# Interface edits in a nanobody designed against a bacterial cyclase

Target, a bacterial cyclase: MPFVVRIEHSVPSFEKWKQAFDGDPADRKGSGVRRYQILRPQDDPNYVMIDLEFDTAGDAERFLRALERIWSGAGKAFMHNARARVAARVEAKEL

Starting nanobody, numbered sequentially along the chain: QVQLQESGGGLVQAGGSLRLSCAKSGRGFRIRIMGWFRQAPGKEREFVAAINWRNGFTNYADSVKGRFTILRDKGMNTAYLQMNSLEPEDTAVYYCAALARNKETGEFEEFWGQGTQVTVSS

This is the structural model for those sequences.
Amino acid sequence: MPFVVRIEHSVPSFEKWKQAFDGDPADRKGSGVRRYQILRPQDDPNYVMIDLEFDTAGDAERFLRALERIWSGAGKAFMHNARARVAARVEAKEL
Amino acid sequence: QVQLQESGGGLVQAGGSLRLSCAKSGRGFRIRIMGWFRQAPGKEREFVAAINWRNGFTNYADSVKGRFTILRDKGMNTAYLQMNSLEPEDTAVYYCAALARNKETGEFEEFWGQGTQVTVSS
Repeated sequence: MPFVVRIEHSVPSFEKWKQAFDGDPADRKGSGVRRYQILRPQDDPNYVMIDLEFDTAGDAERFLRALERIWSGAGKAFMHNARARVAARVEAKEL
Repeated sequence: QVQLQESGGGLVQAGGSLRLSCAKSGRGFRIRIMGWFRQAPGKEREFVAAINWRNGFTNYADSVKGRFTILRDKGMNTAYLQMNSLEPEDTAVYYCAALARNKETGEFEEFWGQGTQVTVSS
């Protein structure tokens, strides 16, 4: 069953945040991310929601630990109030 | 086994410049981010600047924007902090920090230098 790291946080500047995100400090491909999406709420453009997909829970958990180190250290300048959790995908269907 | 060695600190008059260097030595880790933090006496350690190792994107604390520049040399595994227009309020111990990934395990670790003193006199 695929696993997802789901992340949400404020972005005082989406453009600056996106440049930092594109630098890929946690090495998404090398950490096992298969694909990801970035969403912005239509009613709050200074907020982001990110889903990152993994094949295993272990890879998802390691990636989340890497993000937490980034958030608590050198990455503090890029994001505020980050919340994240590992979730198992229960269902995904095309209609 | 990874070490960060800072150099370039010292005493300088207000308005002057200094350039700090931080070299990573040791094997087994690949740098992802390097940056600088500083701590003045009686204050909490604060962020100064960081650079993304792969794409060179930089970020700065508001208090140093326009005066400090962080640079990297990927071949030398070295980050630099060019500090211009120094003010007495910049007086602090400056610490280099790196987030790096273990090449064998994939785990990330944070490494810190021992710090270098920068003193800016009036």

All structures and effects on binding reported here were computed, not measured.

## The CDR3 loop

Trial 1 introduced Phe108Pro. The binder's Phe108 lay against target Ala26 and Ala66, and its backbone hydrogen-bonded to target Arg69. With Phe108Pro, the binder was expected to bind far less tightly than the starting design, which remained the baseline. No reliable binding mode emerged, perhaps because this version of the interface could not spare the ring's packing.

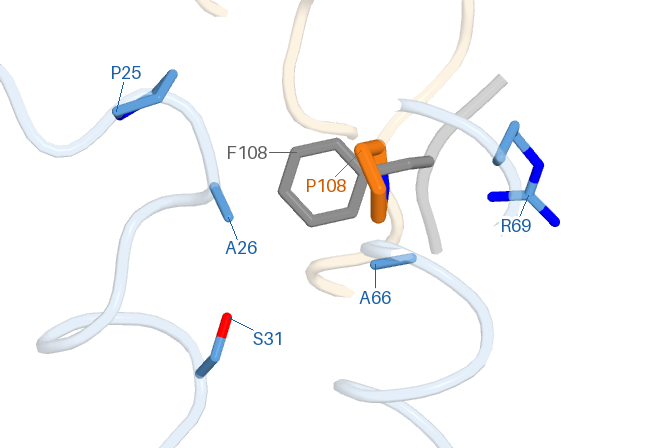
Phe108Pro, with the old side chain in gray, the new one in orange, and target residues including Ala26, Ala66 and Arg69 in blue. In every panel, a dashed line is a polar contact in that particular model; a bond that most other predictions lack is treated as absent in the text.

Trial 2 tested Arg101Tyr, replacing an arginine that formed a salt bridge with target Asp27 and a hydrogen bond to the backbone of target Gly30. The edit greatly worsened predicted binding and was dropped. The complex could not be modelled confidently, but losing the positive charge opposite the aspartate was a plausible cause.

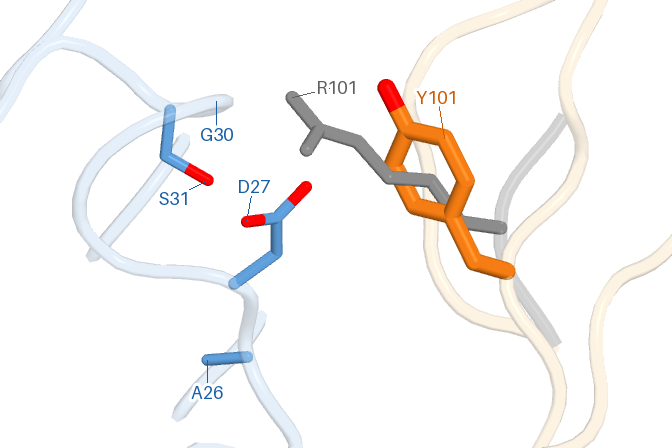
Arg101Tyr beside target Asp27, Gly30 and Ser31.

Trial 3 made Glu104Arg, at a position with no persistent target contact. The edit was expected to leave the complex about as stable and was not retained. The arginine likewise found no steady partner, which probably made its charge unimportant. Elsewhere, binder Ala50 met target Phe78, and binder Glu107 left target Arg62.

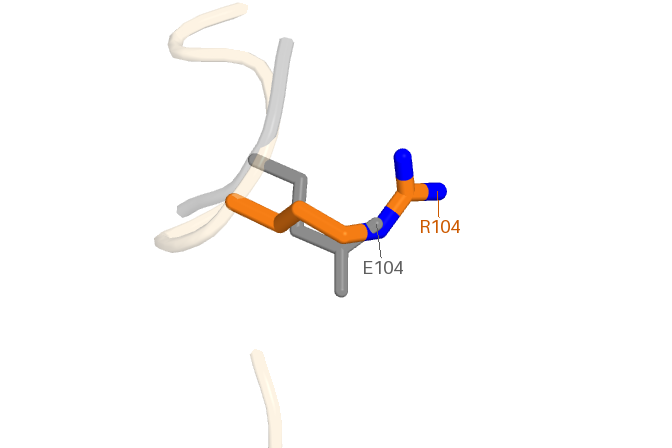
Glu104Arg, with no target residue near enough to draw.

Trial 4 tested Phe108Arg, replacing the ring that rested on target Ala26 and Ala66. Per the model, binding fell far below the baseline, which was kept. The variant had no dependable placement, and a charged side chain probably suited these nonpolar alanines poorly.

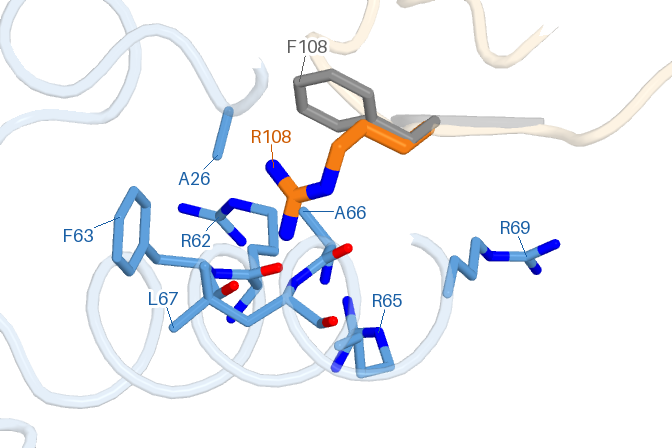
Phe108Arg overlaid on the earlier design's pose, near target Ala26, Arg62, Arg65, Ala66 and Arg69.

Trial 5 combined Ile33Val/Phe108Ile, changing the same ring and a CDR1 isoleucine that touched target Pro25 and Ala74. With this pair, the binder was expected to bind much less tightly, and neither edit was kept. The binding geometry was uncertain. Both smaller side chains may have loosened the packing, but their effects could not be separated.

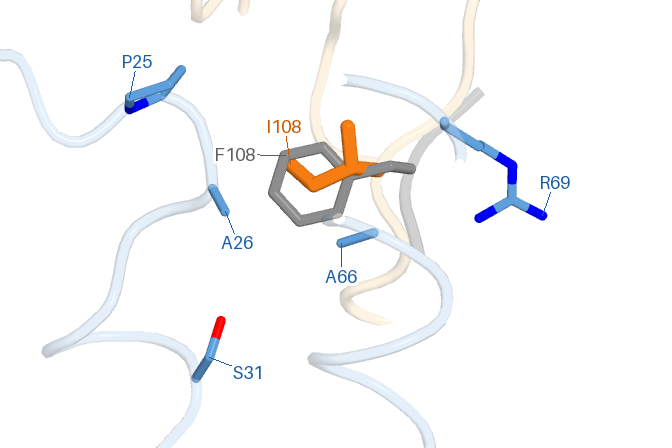
Phe108Ile near target Pro25, Ala26, Ala66 and Arg69.

Trial 6, Phe108Tyr, added a hydroxyl to the ring facing target Ala26 and Ala66. It worsened predicted binding and was discarded. No trustworthy pose was obtained. Keeping the ring may have limited the loss, while the hydroxyl may have been costly to bury.

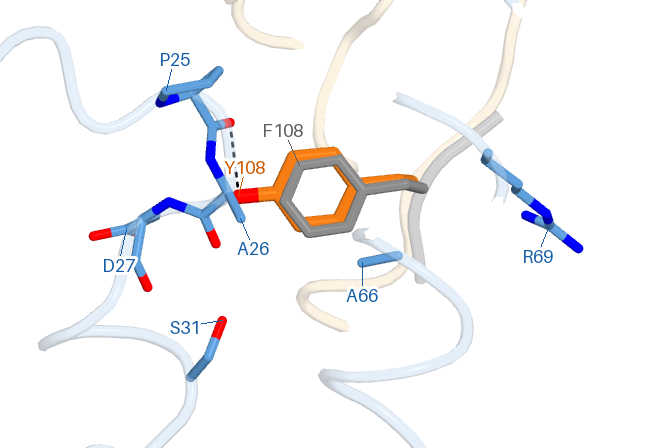
Phe108Tyr with target Ala26, Asp27, Ala66 and Arg69.

Trial 7 tested Leu99Val/Phe108Trp, shortening the leucine on target Ile70 and enlarging the ring on target Ala26 and Ala66. The pair was expected to weaken the complex greatly, and the baseline stood. Tryptophan may have crowded the site, but without a reliable structure or separate trials, neither edit could be blamed.

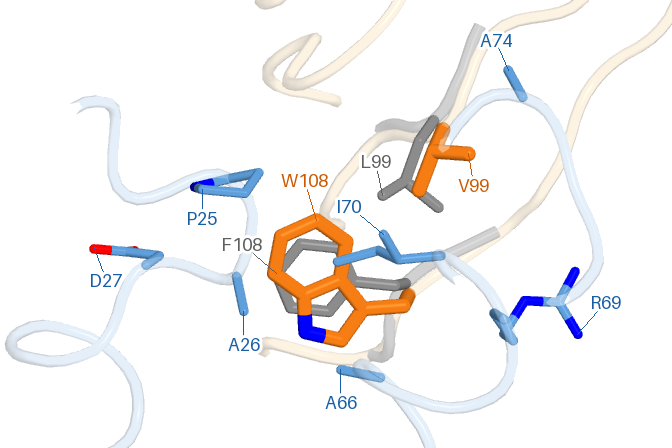
Leu99Val/Phe108Trp near target Ala26, Ala66, Ile70 and Ala74.

Trial 8 made Leu99Ser, replacing the leucine against target Ile70 with a small polar residue. Per the model, binding moved upward, and this design became the baseline. Ser99 only grazed target Ile70, Ala74 and Gly75, while binder Ile33 and Ala50 gained packing against target Phe78. Binder Arg32 traded hydrogen bonds to the backbone of target Asp24 and Pro25 for a salt bridge with target Asp27, and binder Glu107 left target Arg62. Removing bulk may have let the surfaces settle together better.

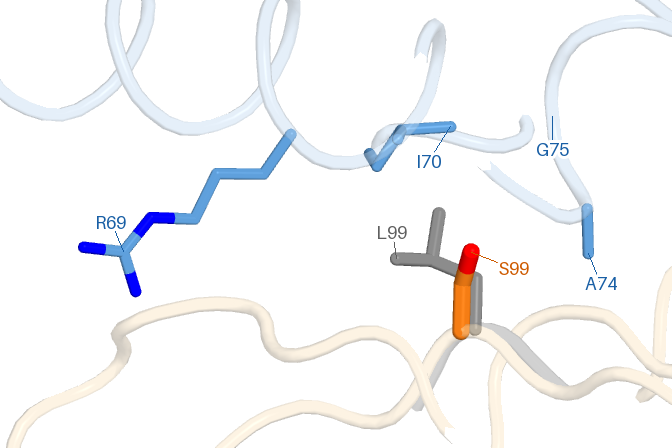
Leu99Ser beside target Ile70, Ala74 and Gly75.

Trial 9, Ala98Ile, enlarged a residue in marginal contact with target Ala74. With Ala98Ile, the binder was expected to bind less tightly, and the baseline was unchanged. Isoleucine made the same glancing contact, so the contacts did not explain the decline.

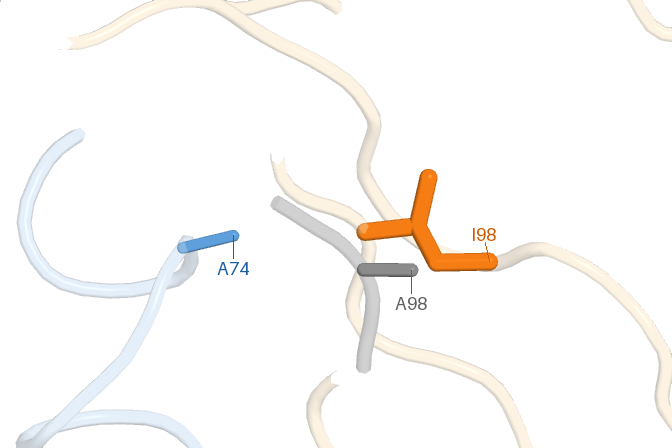
Ala98Ile next to target Ala74.

## The CDR2 surface

Trial 10 introduced Ala50Lys where the binder's alanine sat against target Phe78. The edit sharply worsened predicted binding and was rejected. The binder could not be placed with confidence. A long, charged side chain probably did not fit where a methyl group had met the ring.

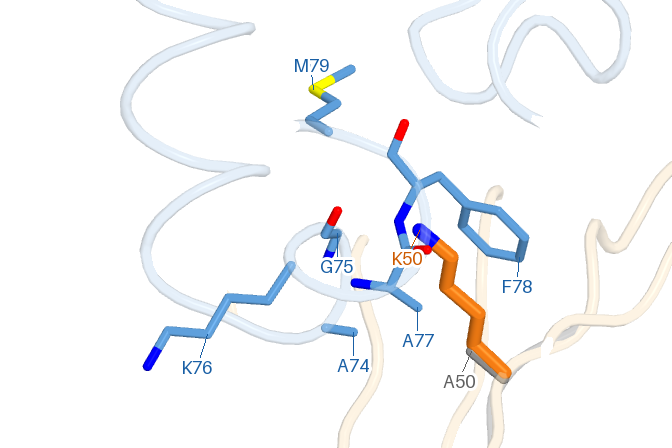
Ala50Lys overlaid on the earlier design's pose, near target Ala74, Ala77, Phe78 and Met79.

Trial 11, Asn52Met, replaced an asparagine that hydrogen-bonded to the backbone of target Gly23. The edit was expected to strengthen the complex greatly and joined Leu99Ser in the baseline. Met52 nestled against target Ala20, Pro25 and Phe78. Binder Arg32 regained its bonds to the backbone of target Asp24 and Pro25 and lost its salt bridge. Covering this nonpolar patch with a flexible, hydrophobic side chain was probably worth more than the asparagine's hydrogen bond.

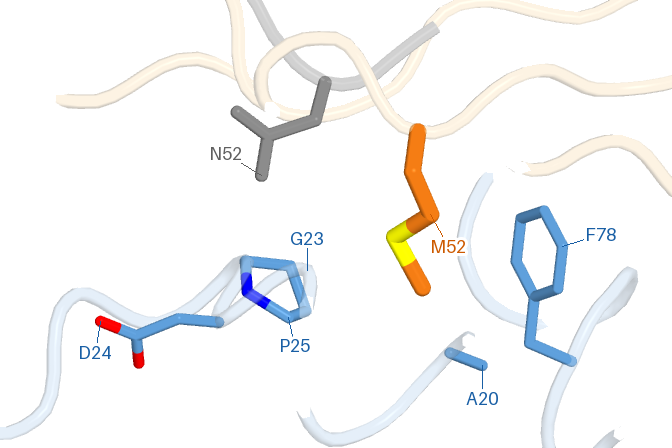
Asn52Met among target Ala20, Gly23, Pro25 and Phe78.

## Contacts across the three CDRs

Trial 12 combined Arg32Lys/Ala98Ile. In CDR1, Arg32 had lain against target Pro25 and hydrogen-bonded to the target backbone there and at Asp24, while binder Ala98 brushed target Ala74. Per the model, binding rose above the baseline, and both edits were carried forward. Lys32 packed against target Pro25 and Asp27, and both it and binder Arg54 formed salt bridges with that aspartate. Ile98 still only brushed target Ala74, and binder Phe108 lost a contact with target Pro25. Better charge pairing was a likely reason. However, Ala98Ile had been tested alone only on an earlier baseline, so neither edit could be credited separately.

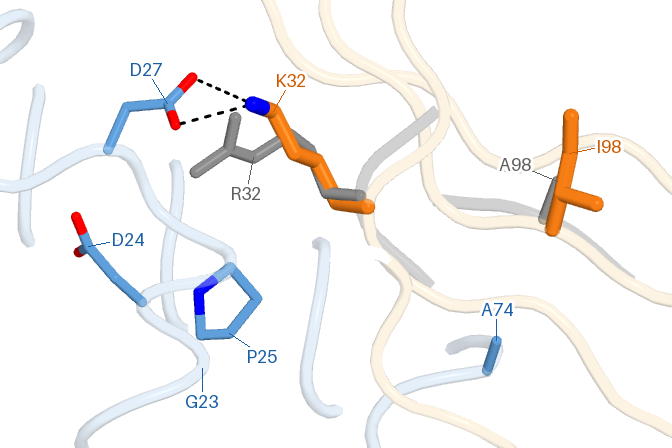
Arg32Lys/Ala98Ile with target Asp24, Pro25, Asp27 and Ala74.

Trial 13 tested Ser99Ala/Glu109Arg in CDR3. The serine had lightly touched target Ile70, Ala74 and Gly75, and the glutamate had just reached target Arg69. With both edits, the binder was expected to bind far less tightly, and neither was retained. Ala99 grazed only target Ala74, and Arg109 had no stable partner. Binder Phe108 regained target Pro25, but binder Phe37 lost target Lys76, and binder Lys32 and Arg54 lost their salt bridges to target Asp27. Repulsion from target Arg69 or loss of the serine hydroxyl could have shifted the interface.

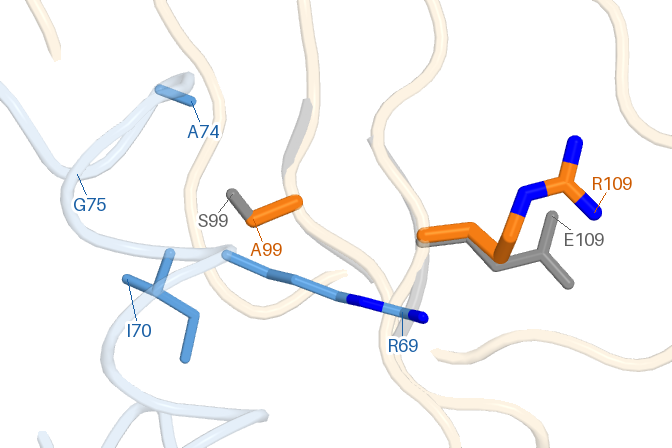
Ser99Ala/Glu109Arg near target Arg69, Ile70, Ala74 and Gly75.

Trial 14 applied Phe108Pro to the current baseline, where the ring touched target Ala26, Ala66 and Ile70 and the backbone bonded to target Arg69. The edit left predicted binding about the same and was not adopted. Pro108 kept all these contacts except Ala26. Binder Arg101 gained a hydrogen bond to that alanine's backbone, while binder Lys32 and Arg54 lost their bridges to target Asp27, and Arg54 stopped packing on target Asp24. The contrast with trial 1 suggested that the intervening edits had made the ring dispensable.

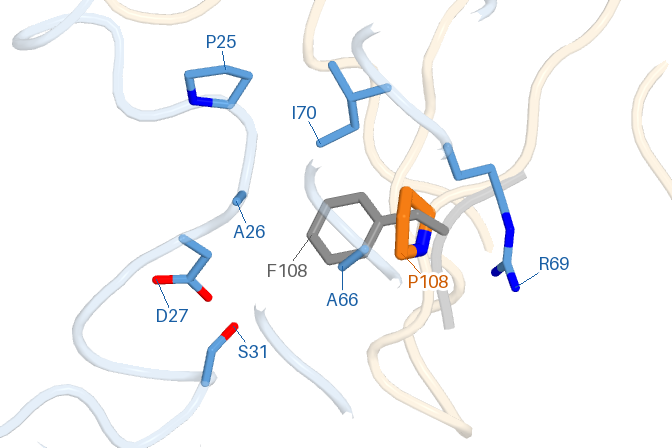
Phe108Pro beside target Ala26, Ala66, Arg69 and Ile70.

Trial 15, Glu110Trp, replaced a CDR3 glutamate that lay against target Arg69 and Gly73 and hydrogen-bonded to the backbone of target Ala74. The edit was expected to weaken the complex and was dropped. Trp110 instead bonded to the backbone of target Arg69 and Ile70 and rested on target Ala74, which binder Ile33 no longer reached. Binder Phe37 lost target Lys76, although binder Arg101 gained a hydrogen bond to target Ser31. The bulky indole may have disturbed nearby packing while removing a charge suited to this basic stretch of the target.

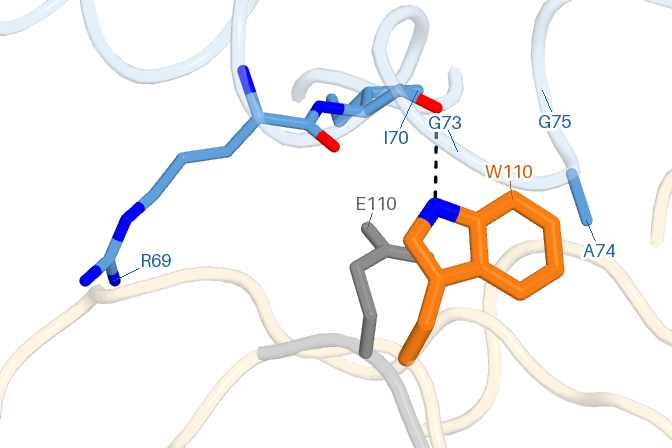
Glu110Trp near target Arg69, Ile70, Gly73 and Ala74.

Trial 16 tested Arg54Lys in CDR2, where the arginine lay against target Asp24 and formed salt bridges with it and target Asp27. Per the model, binding moved neither clearly up nor down, and the baseline was kept. Lys54 merely grazed target Gly23. The contacts did not explain why losing these bridges cost so little.

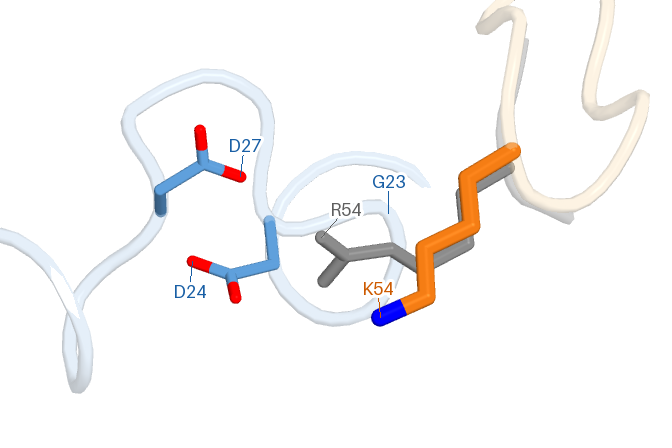
Arg54Lys with target Gly23, Asp24 and Asp27.

## The whole interface

The best design, from trial 12, carried Arg32Lys/Asn52Met/Ala98Ile/Leu99Ser. Its interface was modelled confidently, and it was predicted to bind far more tightly than the starting nanobody.

Final sequence: QVQLQESGGGLVQAGGSLRLSCAKSGRGFRIKIMGWFRQAPGKEREFVAAIMWRNGFTNYADSVKGRFTILRDKGMNTAYLQMNSLEPEDTAVYYCAISARNKETGEFEEFWGQGTQVTVSS

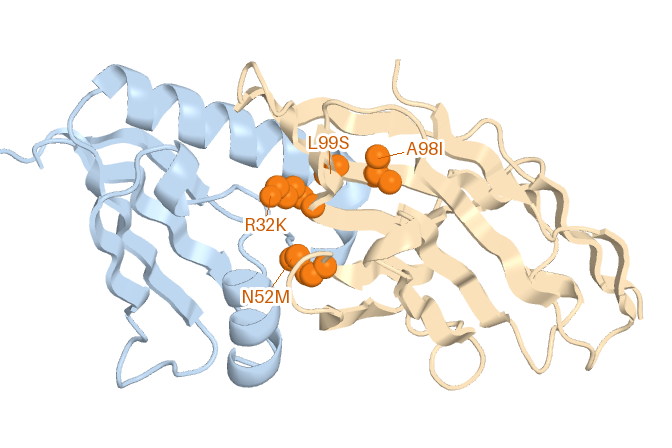
The final complex, with the target in pale blue, the binder in pale orange and the side chains that differ from the start as orange spheres.

The predictions favored nonpolar cover over target Ala20, Pro25 and Phe78, supplied by a flexible methionine at binder position 52 and a small alanine at 50, alongside Ile33 and Phe57. They also favored positive charge around target Asp27, which paired with binder Arg30, Lys32, Arg54 and Arg101, although the Arg54 bridges appeared expendable. Along the target's helical surface from Ala66 to Gly75, they preferred a small serine to leucine at binder position 99, glutamate to tryptophan at 110, and nonpolar packing by phenylalanine at 108, where proline was tolerated only after other edits. They disfavored lysine at 50, tyrosine at 101, arginine or tyrosine at 108, and the Ser99Ala/Glu109Arg pair.